Student: A phenylalanine on an early loop stands out in this site on MepB from Lishizhenia. The target sequence is: MISSFKLIFNNLNNYVEETESKEYWSSRFEVNQTHFLGRKSKKTPTKKGEFVTLWKRVQGKTHPFEQKDKLDFVVILNQEESGYFLFSKSVLTEKGIIQSSGTKGKCGFRLYFPHEKELNKQASKTQLWQKDYYHSLP

The starting antibody Fv is: VH: QVQLVQSGAEVKKPGASVKVSCKASGYTFTKYLMNWVRQAPGQGLEWIGVILISEDMPWLDQKFKDRVTITVDKSTSTAYMELSSLRSEDTAVYYCARHLKGQTIAPYWGQGTLVTVSS VL: EIVLTQSPATLSLSPGERATLSCRASESVSSRDTSALNWFQQKPGQPPKLLIHANKPLDSGVPSRFSGSGSGTDFTLTISSLEPEDFAVYFCQQGRFTTSTFGGGTKVEIK

Structure prediction before any mutation:
Amino acid sequence: MISSFKLIFNNLNNYVEETESKEYWSSRFEVNQTHFLGRKSKKTPTKKGEFVTLWKRVQGKTHPFEQKDKLDFVVILNQEESGYFLFSKSVLTEKGIIQSSGTKGKCGFRLYFPHEKELNKQASKTQLWQKDYYHSLP
Amino acid sequence: QVQLVQSGAEVKKPGASVKVSCKASGYTFTKYLMNWVRQAPGQGLEWIGVILISEDMPWLDQKFKDRVTITVDKSTSTAYMELSSLRSEDTAVYYCARHLKGQTIAPYWGQGTLVTVSS
Amino acid sequence: EIVLTQSPATLSLSPGERATLSCRASESVSSRDTSALNWFQQKPGQPPKLLIHANKPLDSGVPSRFSGSGSGTDFTLTISSLEPEDFAVYFCQQGRFTTSTFGGGTKVEIK
């Protein structure tokens, strides 16, 4: 878990594995005062692409992250660890994943890495905007 | 074709500041990372920092954290590196370098800007 | 922080000879079957030029006499038969998303 994120950010600090969502490598860490949420997405049996959870617990219930939360980026490794998405809070807010006054937010979302083929129209639109945030691992 | 064109050489006194520019062309400026690297005369390469241009988010080597400001002007496709409180040991050629899309390797370099700090 | 140590600092050779340049990382830079270790060539008055990306020549313009090898912490740049244009300084480099590190360099000079 941490070793895979160190391949991206070898100077990461204050690494914490979360107690929930361990199957998605739910974690937090810092890089030079920049706050990151770490995740690893998973393939699902019946759908193309991958899925990841992105939520916090508020009063015992799952809740989307919010624009006011102390986080700057979400880094999401694909299941095979061949690459990752790096999304800023502002991008995820614009896309309706992080809650703001204008968006409800989501507790998880689908990822379509650039190598995914033969996607339906909606998934292709999602892949198109996501690919600008994709980075391959060495 | 990718081009990175840097501002001209500068001569500064100790304690002053310098701001080096790097104008990019031939690609979509905001979709890439931009590095700054320096090289003192007869010495090796020293990484200063990087900026994720789309987010205006810089990361600096700790050695430079308090003296370097990395910024961009997206409307002119220009990156800037400002180094303050100049010392004689800051005399170097300063380079901007652009990553390949979706990678951490930077094959595209500016021509370099010589900054000389002398009394 | 990853420290890259290059040796030797200077390599004095004649054209046609084999050059072997070493780079040692303070911690592993390999992931699965890949390495994040790159090699640059620099001639006087010029910016660095990328030769090797992840132990393999990156650009079509890089002659086949250049090769990278190694894994983990120990890496080698080999020039099988030196040409006059190969007398330059060579840097190893590793890069992560938010950091980059260069070795101190190896100067390959004419004997």
């Amino acid at each position: 878990m941490i070793s895979s994120f160190k391949l991206i950010f070898n100077n990461l600090n204050n690494y914490v594995e979360e107690t929930e969502s361990k199957e998605y490598w739910s974690s937090r860490f810092e890089v030079n005062q920049t706050h990151f949420l770490g995740r690893k997405s998973k393939k699902t049996p019946t759908k193309k692409g991958e899925f990841v959870t992105l939520w916090k617990r508020v009063q015992g219930k799952t809740h989307p992250f919010e624009q006011k939360d102390k986080l700057d980026f979400v880094v999401i490794l694909n299941q095979e660890e061949s690459g990752y998405f790096l999304f800023s809070k502002s991008v995820l807010t614009e896309k309706g994943i992080i809650q703001s006054s204008g968006t409800k937010g989501k507790c998880g979302f689908r990822l379509y890495f650039p190598h995914e083929k033969e996607l339906n129209k909606q998934a292709s639109k999602t892949q198109l905007w996501q690919k600008d945030y994709y980075h391959s691992l060495p | 074709q990718v081009q990175l064109v840097q501002s001209g050489a500068e001569v500064k006194k100790p304690g002053a500041s310098v701001k080096v520019s790097c104008k990019a062309s031939g690609y979509t400026f905001t979709k890439y990372l931009m590095n700054w690297v320096r090289q003192a005369p007869g010495q090796g390469l020293e990484w200063i920092g990087v900026i994720l241009i789309s987010e205006d988010m810089p990361w600096l080597d700790q050695k430079f954290k308090d003296r370097v400001t990395i910024t961009v002007d997206k409307s002119t496709s220009t990156a800037y590196m400002e180094l303050s409180s100049l010392r004689s040991e800051d005399t170097a050629v300063y380079y901007c370098a652009r990553h390949l899309k979706g990678q951490t390797i930077a094959p595209y370099w500016g021509q370099g800007t010589l900054v000389t700090v002398s009394s | 922080e990853i420290v890259l140590t290059q040796s030797p600092a200077t390599l004095s050779l004649s054209p046609g000879e084999r050059a072997t340049l070493s780079c040692r990382a303070s911690e592993s830079v390999s992931s699965r079957d890949t390495s994040a270790l790159n090699w640059f060539q620099q001639k006087p008055g010029q910016p660095p030029k990328l030769l090797i990306h992840a132990n393999k020549p990156l650009d079509s313009g890089v002659p086949s006499r250049f090769s990278g090898s190694g894994s983990g912490t120990d890496f080698t740049l080999t020039i099988s038969s030196l040409e006059p244009e190969d007398f330059a300084v060579y840097f190893c480099q590793q890069g992560r998303f938010t950091t980059s590190t260069f070795g101190g360099g190896t100067k390959v000079e004419i004997k």

Tutor: That is F9, which meets light-chain F97 and T98, while heavy-chain residues gather around the target's F73. Numbering runs sequentially along each chain, and residues given no chain name are the target's. These structures and binding outcomes are predictions, with no measurements behind them.

Student: Is this binder improved by light-chain S31->Y?

Tutor: It appears so in the prediction, and this becomes the incumbent. The serine rests against L7. Tyrosine keeps that contact and adds hydrogen bonds to S4 and E81, probably thanks to its longer reach. Light-chain R32 also gains a salt bridge with E81.

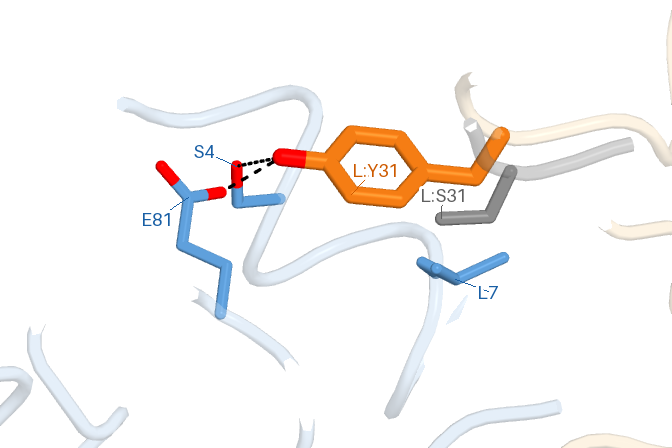
Light-chain S31->Y near S4, L7 and E81, with the old side chain gray, the new one orange and target residues blue. Throughout, dashed lines are the polar contacts of just the one model drawn; a bond that most other predictions lack is treated as absent in the text.

Student: Does heavy-chain W59->R + light-chain S35->I + light-chain F97->W sacrifice binding strength?

Tutor: Yes, predicted strength falls sharply. In the incumbent, heavy-chain W59 lies against T34 and F73, and light-chain F97 nestles among I8, F9, L86 and H135. Added charge or bulk may disrupt these largely hydrophobic contacts, but the variant has no reliable placement to check.

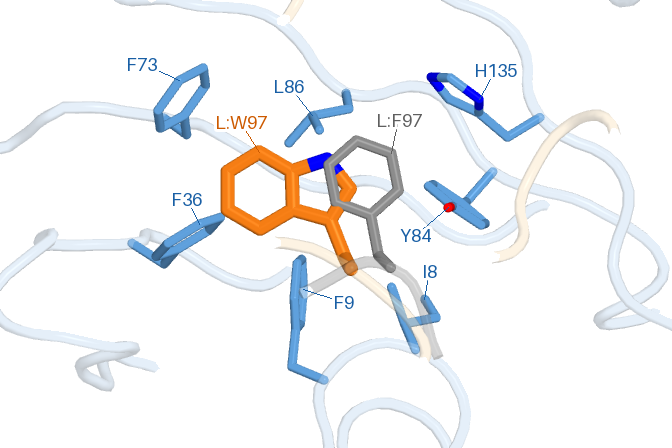
Light-chain F97->W with I8, F9, F36, F73, Y84, L86 and H135.

Student: Claim: light-chain S35->N + F97->A + T99->I binds better than the incumbent. Agree or disagree?

Tutor: Disagree; it is predicted to bind far worse, and its position is uncertain. Light-chain S35 only grazes P138 and light-chain T99 touches N11, so I suspect the alanine, which removes a well-surrounded ring.

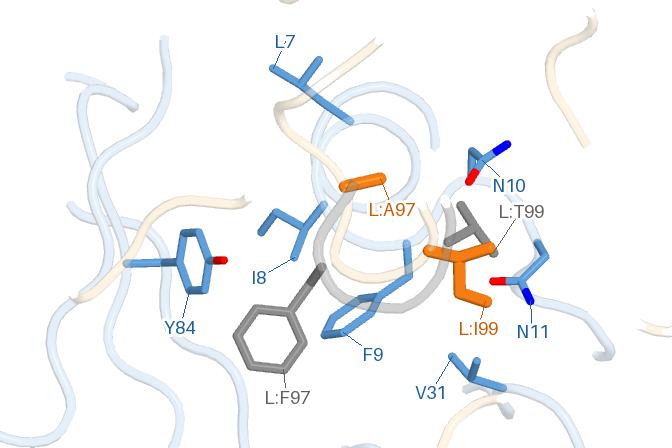
Light-chain F97->A + T99->I laid onto the earlier pose, near I8, F9, N10 and N11.

Student: Is light-chain T34->H + R96->G likely to hurt the interaction?

Tutor: No, it is expected to help greatly, and becomes the incumbent. Histidine keeps threonine's hydrogen bond to the P138 backbone, adds one to the E81 backbone, and lies against L7 and L137. Glycine gives up arginine's bonds to the K6 and L7 backbone, while light-chain Q94 gains one to N10. Less bulk may let the loop settle, though the credit is shared.

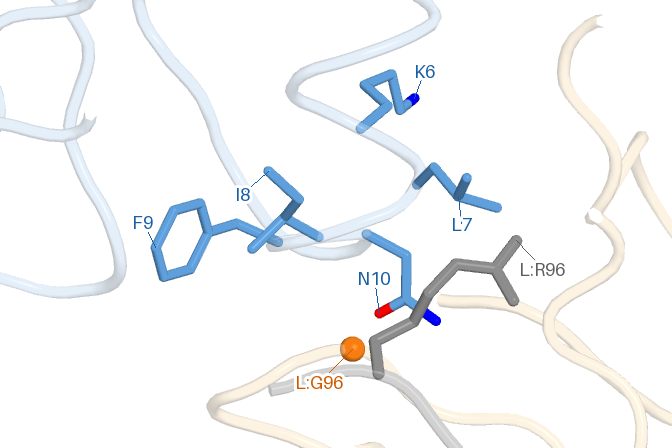
Light-chain R96->G beside K6, L7, I8 and N10.

Student: Would you label light-chain Y31->F + H34->V gain, loss or neutral?

Tutor: A large predicted loss. Phenylalanine touches L7 but leaves S3, S4 and E81, having no hydroxyl to offer. Valine touches only P138, without histidine's hydrogen bonds. This patch seems to reward rings with polar groups.

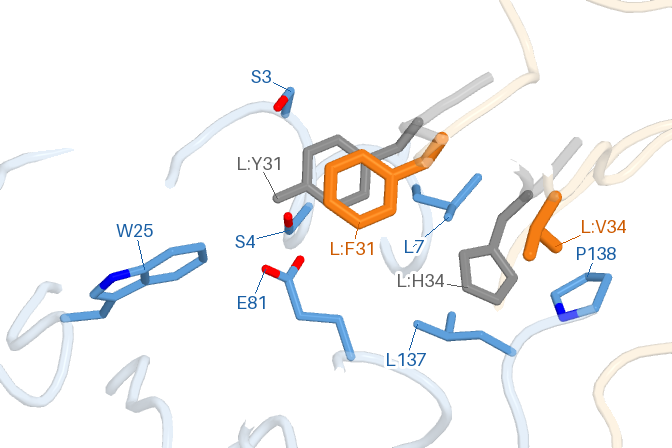
Light-chain Y31->F + H34->V among S3, S4, L7, E81, L137 and P138.

Student: Is the binder improved by light-chain E27->Y + S30->N + Y31->D?

Tutor: It appears not; computed binding worsens sharply, with no dependable arrangement. The first two positions hardly engage the target beforehand. Aspartate removes the tyrosine ring and would put negative charge near E81, a plausible cause.

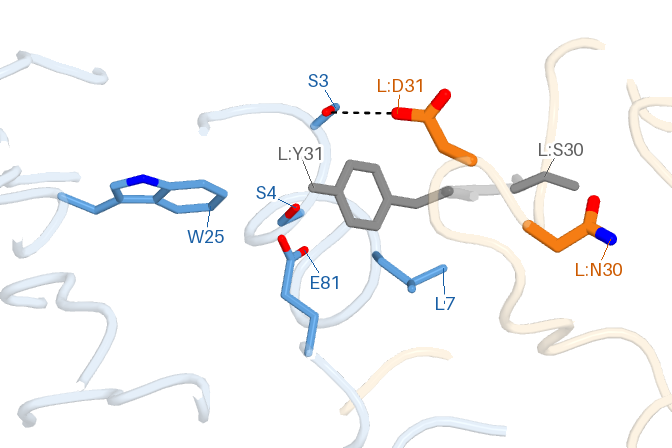
Light-chain Y31->D + S30->N near S3, S4, L7 and E81.

Student: Does light-chain Q94->F + T98->S sacrifice strength?

Tutor: No, predicted strength is preserved, and the incumbent stays. Phenylalanine trades a hydrogen bond to N10 for packing against it. Serine keeps threonine's bond to N11 but loses F9 and V31; heavy-chain W59 now reaches V31, perhaps compensating.

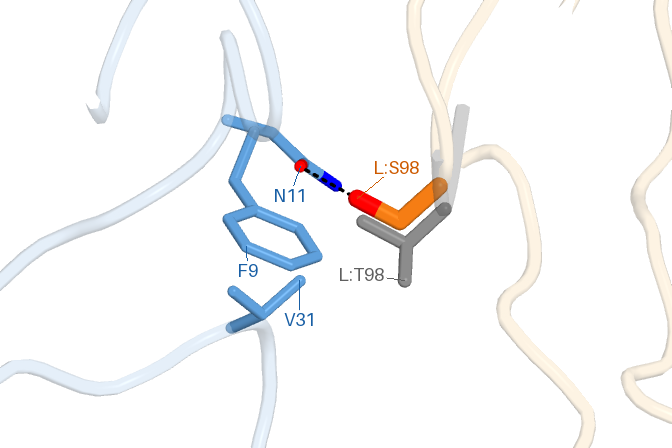
Light-chain T98->S with F9, N11 and V31.

Student: Claim: heavy-chain Q103->T + light-chain T99->S is a better binder. Agree?

Tutor: Disagree; it is modelled as about equal, so neither is kept. Heavy-chain position 103 only skims S136 either way, and serine touches N11 as threonine does.

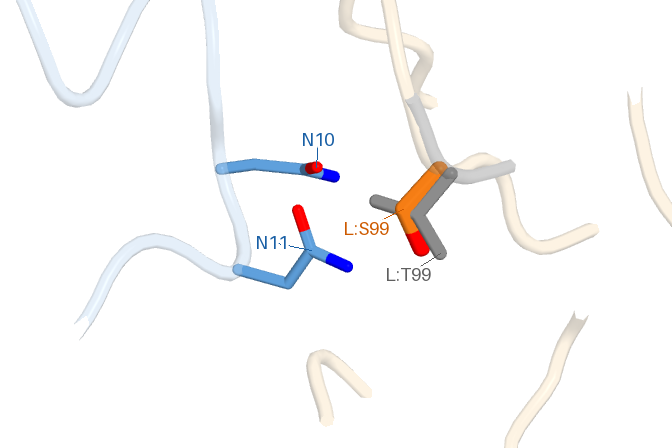
Light-chain T99->S beside N10 and N11.

Student: Could heavy-chain L52->F + light-chain Y31->H + light-chain T98->I hurt the interaction?

Tutor: Yes, it is predicted to hurt badly. Phenylalanine meets F73 as leucine does. Histidine hydrogen-bonds to S4 but no longer reaches E81, and isoleucine adds F36 while losing the bond to N11. The extra hydrophobic contact apparently cannot offset those losses.

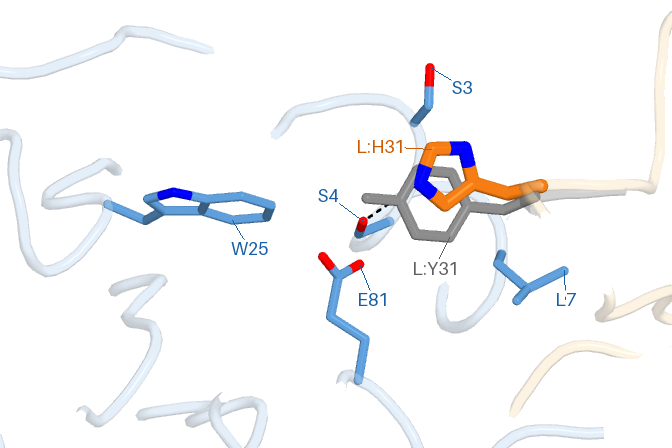
Light-chain Y31->H near S3, S4, L7 and E81.

Student: Gain, loss or neutral for heavy-chain E55->D + light-chain F97->L + light-chain T98->L?

Tutor: A predicted loss. The shorter aspartate keeps its hydrogen bond to S88 but misses S90. Leucine at light-chain 97 retains the backbone bond to I8 yet loses L86, and its neighbor drops the bond to N11. Any of these could contribute.

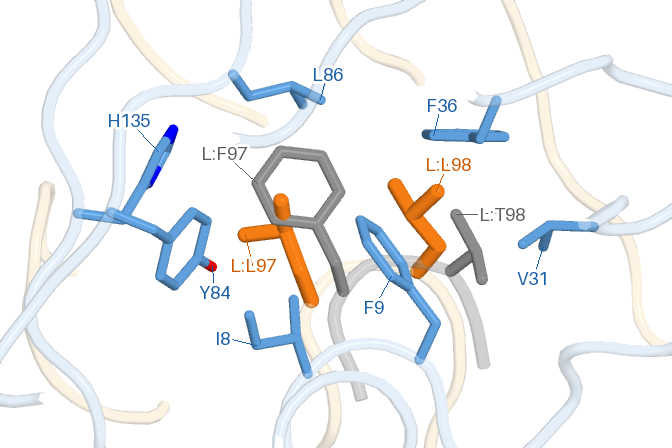
Light-chain F97->L + T98->L among I8, F9, V31, Y84, L86 and H135.

Student: Is the binder improved by heavy-chain M57->Q + light-chain R32->K + light-chain G95->A?

Tutor: Computationally, it appears so, and all three enter the incumbent. Glutamine still touches F73, lysine preserves the E81 salt bridge, and alanine makes no lasting contact. Heavy-chain W59 gains packing against T34, but the contacts don't really explain the improvement.

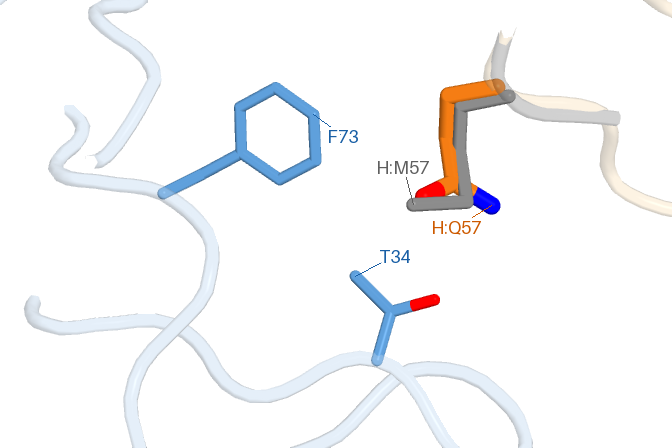
Heavy-chain M57->Q next to T34 and F73.

Student: Does heavy-chain E55->D + light-chain F97->E sacrifice strength?

Tutor: Yes, heavily by prediction, and no trustworthy complex emerges. Glutamate would push a charge among I8, F9, Y84 and L86, where shedding water is costly. The aspartate may again fall short of S90.

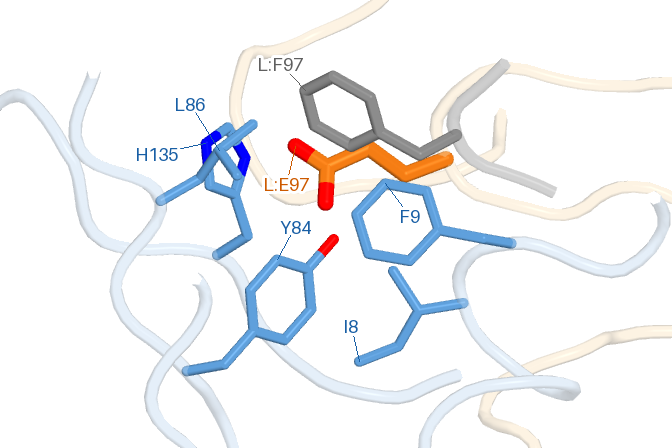
Light-chain F97->E laid onto the earlier pose, amid I8, F9, Y84, L86 and H135.

Student: Claim: heavy-chain Q57->M + light-chain T99->S beats the incumbent. Agree?

Tutor: Disagree; expected binding is about equal, and the incumbent stays. Methionine meets F73 as glutamine does, and serine keeps N11 while adding a backbone hydrogen bond to N10. Both positions seem tolerant of these swaps.

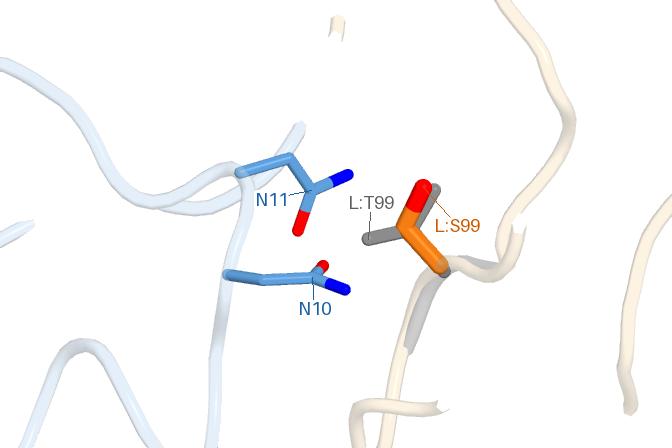
Light-chain T99->S alongside N10 and N11.

Student: Is light-chain G96->L + F97->Y likely to hurt?

Tutor: Yes, the prediction is weaker binding. Leucine presses against I8 and N10, which glycine merely brushes, and tyrosine keeps most of phenylalanine's contacts. However, light-chain E27 loses a salt bridge with K6, and light-chain Y31 its bond to E81. Added bulk may displace the neighboring loop.

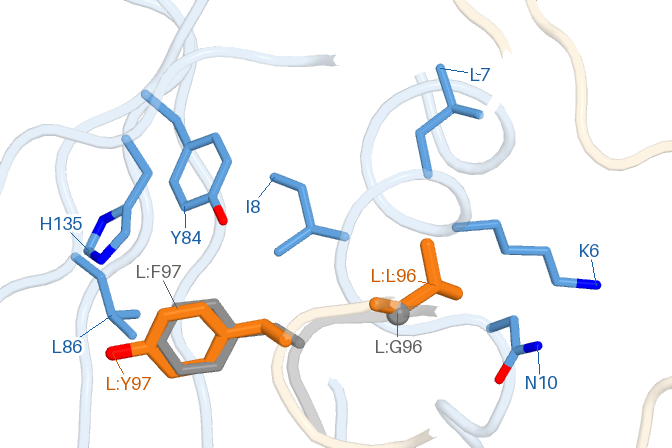
Light-chain F97->Y + G96->L with K6, I8, N10, Y84, L86 and H135.

Student: How would you label light-chain K32->R + G96->W + F97->L?

Tutor: A large computed loss. Arginine keeps the E81 salt bridge. Tryptophan leans on L7 and N10, while leucine loses Y84, L86 and H135, and the K6 salt bridge goes. Crowding beside an underfilled pocket is a likely reading.

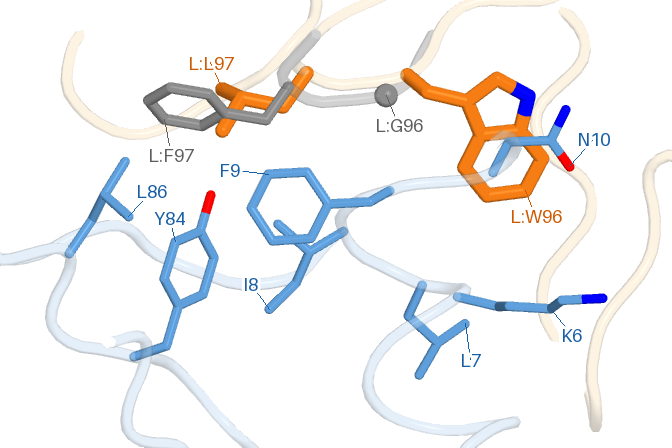
Light-chain F97->L + G96->W near K6, L7, I8, F9, N10, Y84 and L86.

Student: Which design is best overall?

Tutor: The one carrying heavy-chain M57->Q and light-chain S31->Y + R32->K + T34->H + G95->A + R96->G, predicted to bind far better than the start: VH: QVQLVQSGAEVKKPGASVKVSCKASGYTFTKYLMNWVRQAPGQGLEWIGVILISEDQPWLDQKFKDRVTITVDKSTSTAYMELSSLRSEDTAVYYCARHLKGQTIAPYWGQGTLVTVSS VL: EIVLTQSPATLSLSPGERATLSCRASESVSYKDHSALNWFQQKPGQPPKLLIHANKPLDSGVPSRFSGSGSGTDFTLTISSLEPEDFAVYFCQQAGFTTSTFGGGTKVEIK

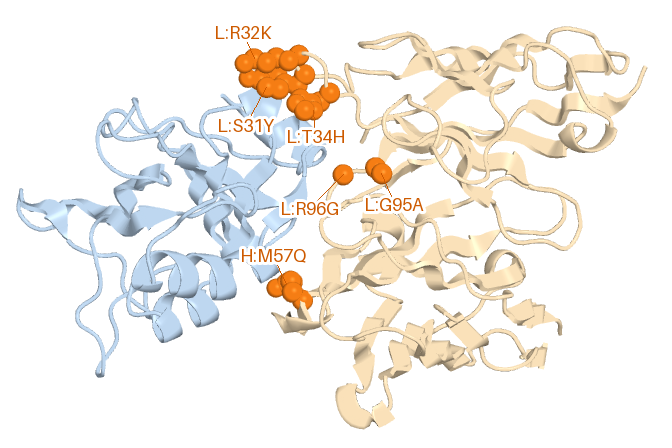
The final complex, target pale blue and binder pale orange, with side chains that differ from the start as orange spheres.

Student: So what does this target want?

Tutor: The predictions favor phenylalanine at light-chain 97, filling the pocket of I8, F9, Y84, L86 and H135, with glycine just before it. Around L7 and E81, they favor hydrogen-bonding rings, light-chain Y31 and H34, plus a positive charge at light-chain 32. The best design also retains heavy-chain W59 against F73 and heavy-chain E55, long enough to reach S88 and S90.

They disfavor shrinking, enlarging or charging light-chain F97, adding bulk at light-chain 96, stripping polar groups from light-chain 31 and 34, and large hydrophobes at light-chain 98, where threonine or serine fits. Only light-chain S31->Y is tested alone, so the other preferences are inferred from combined substitutions.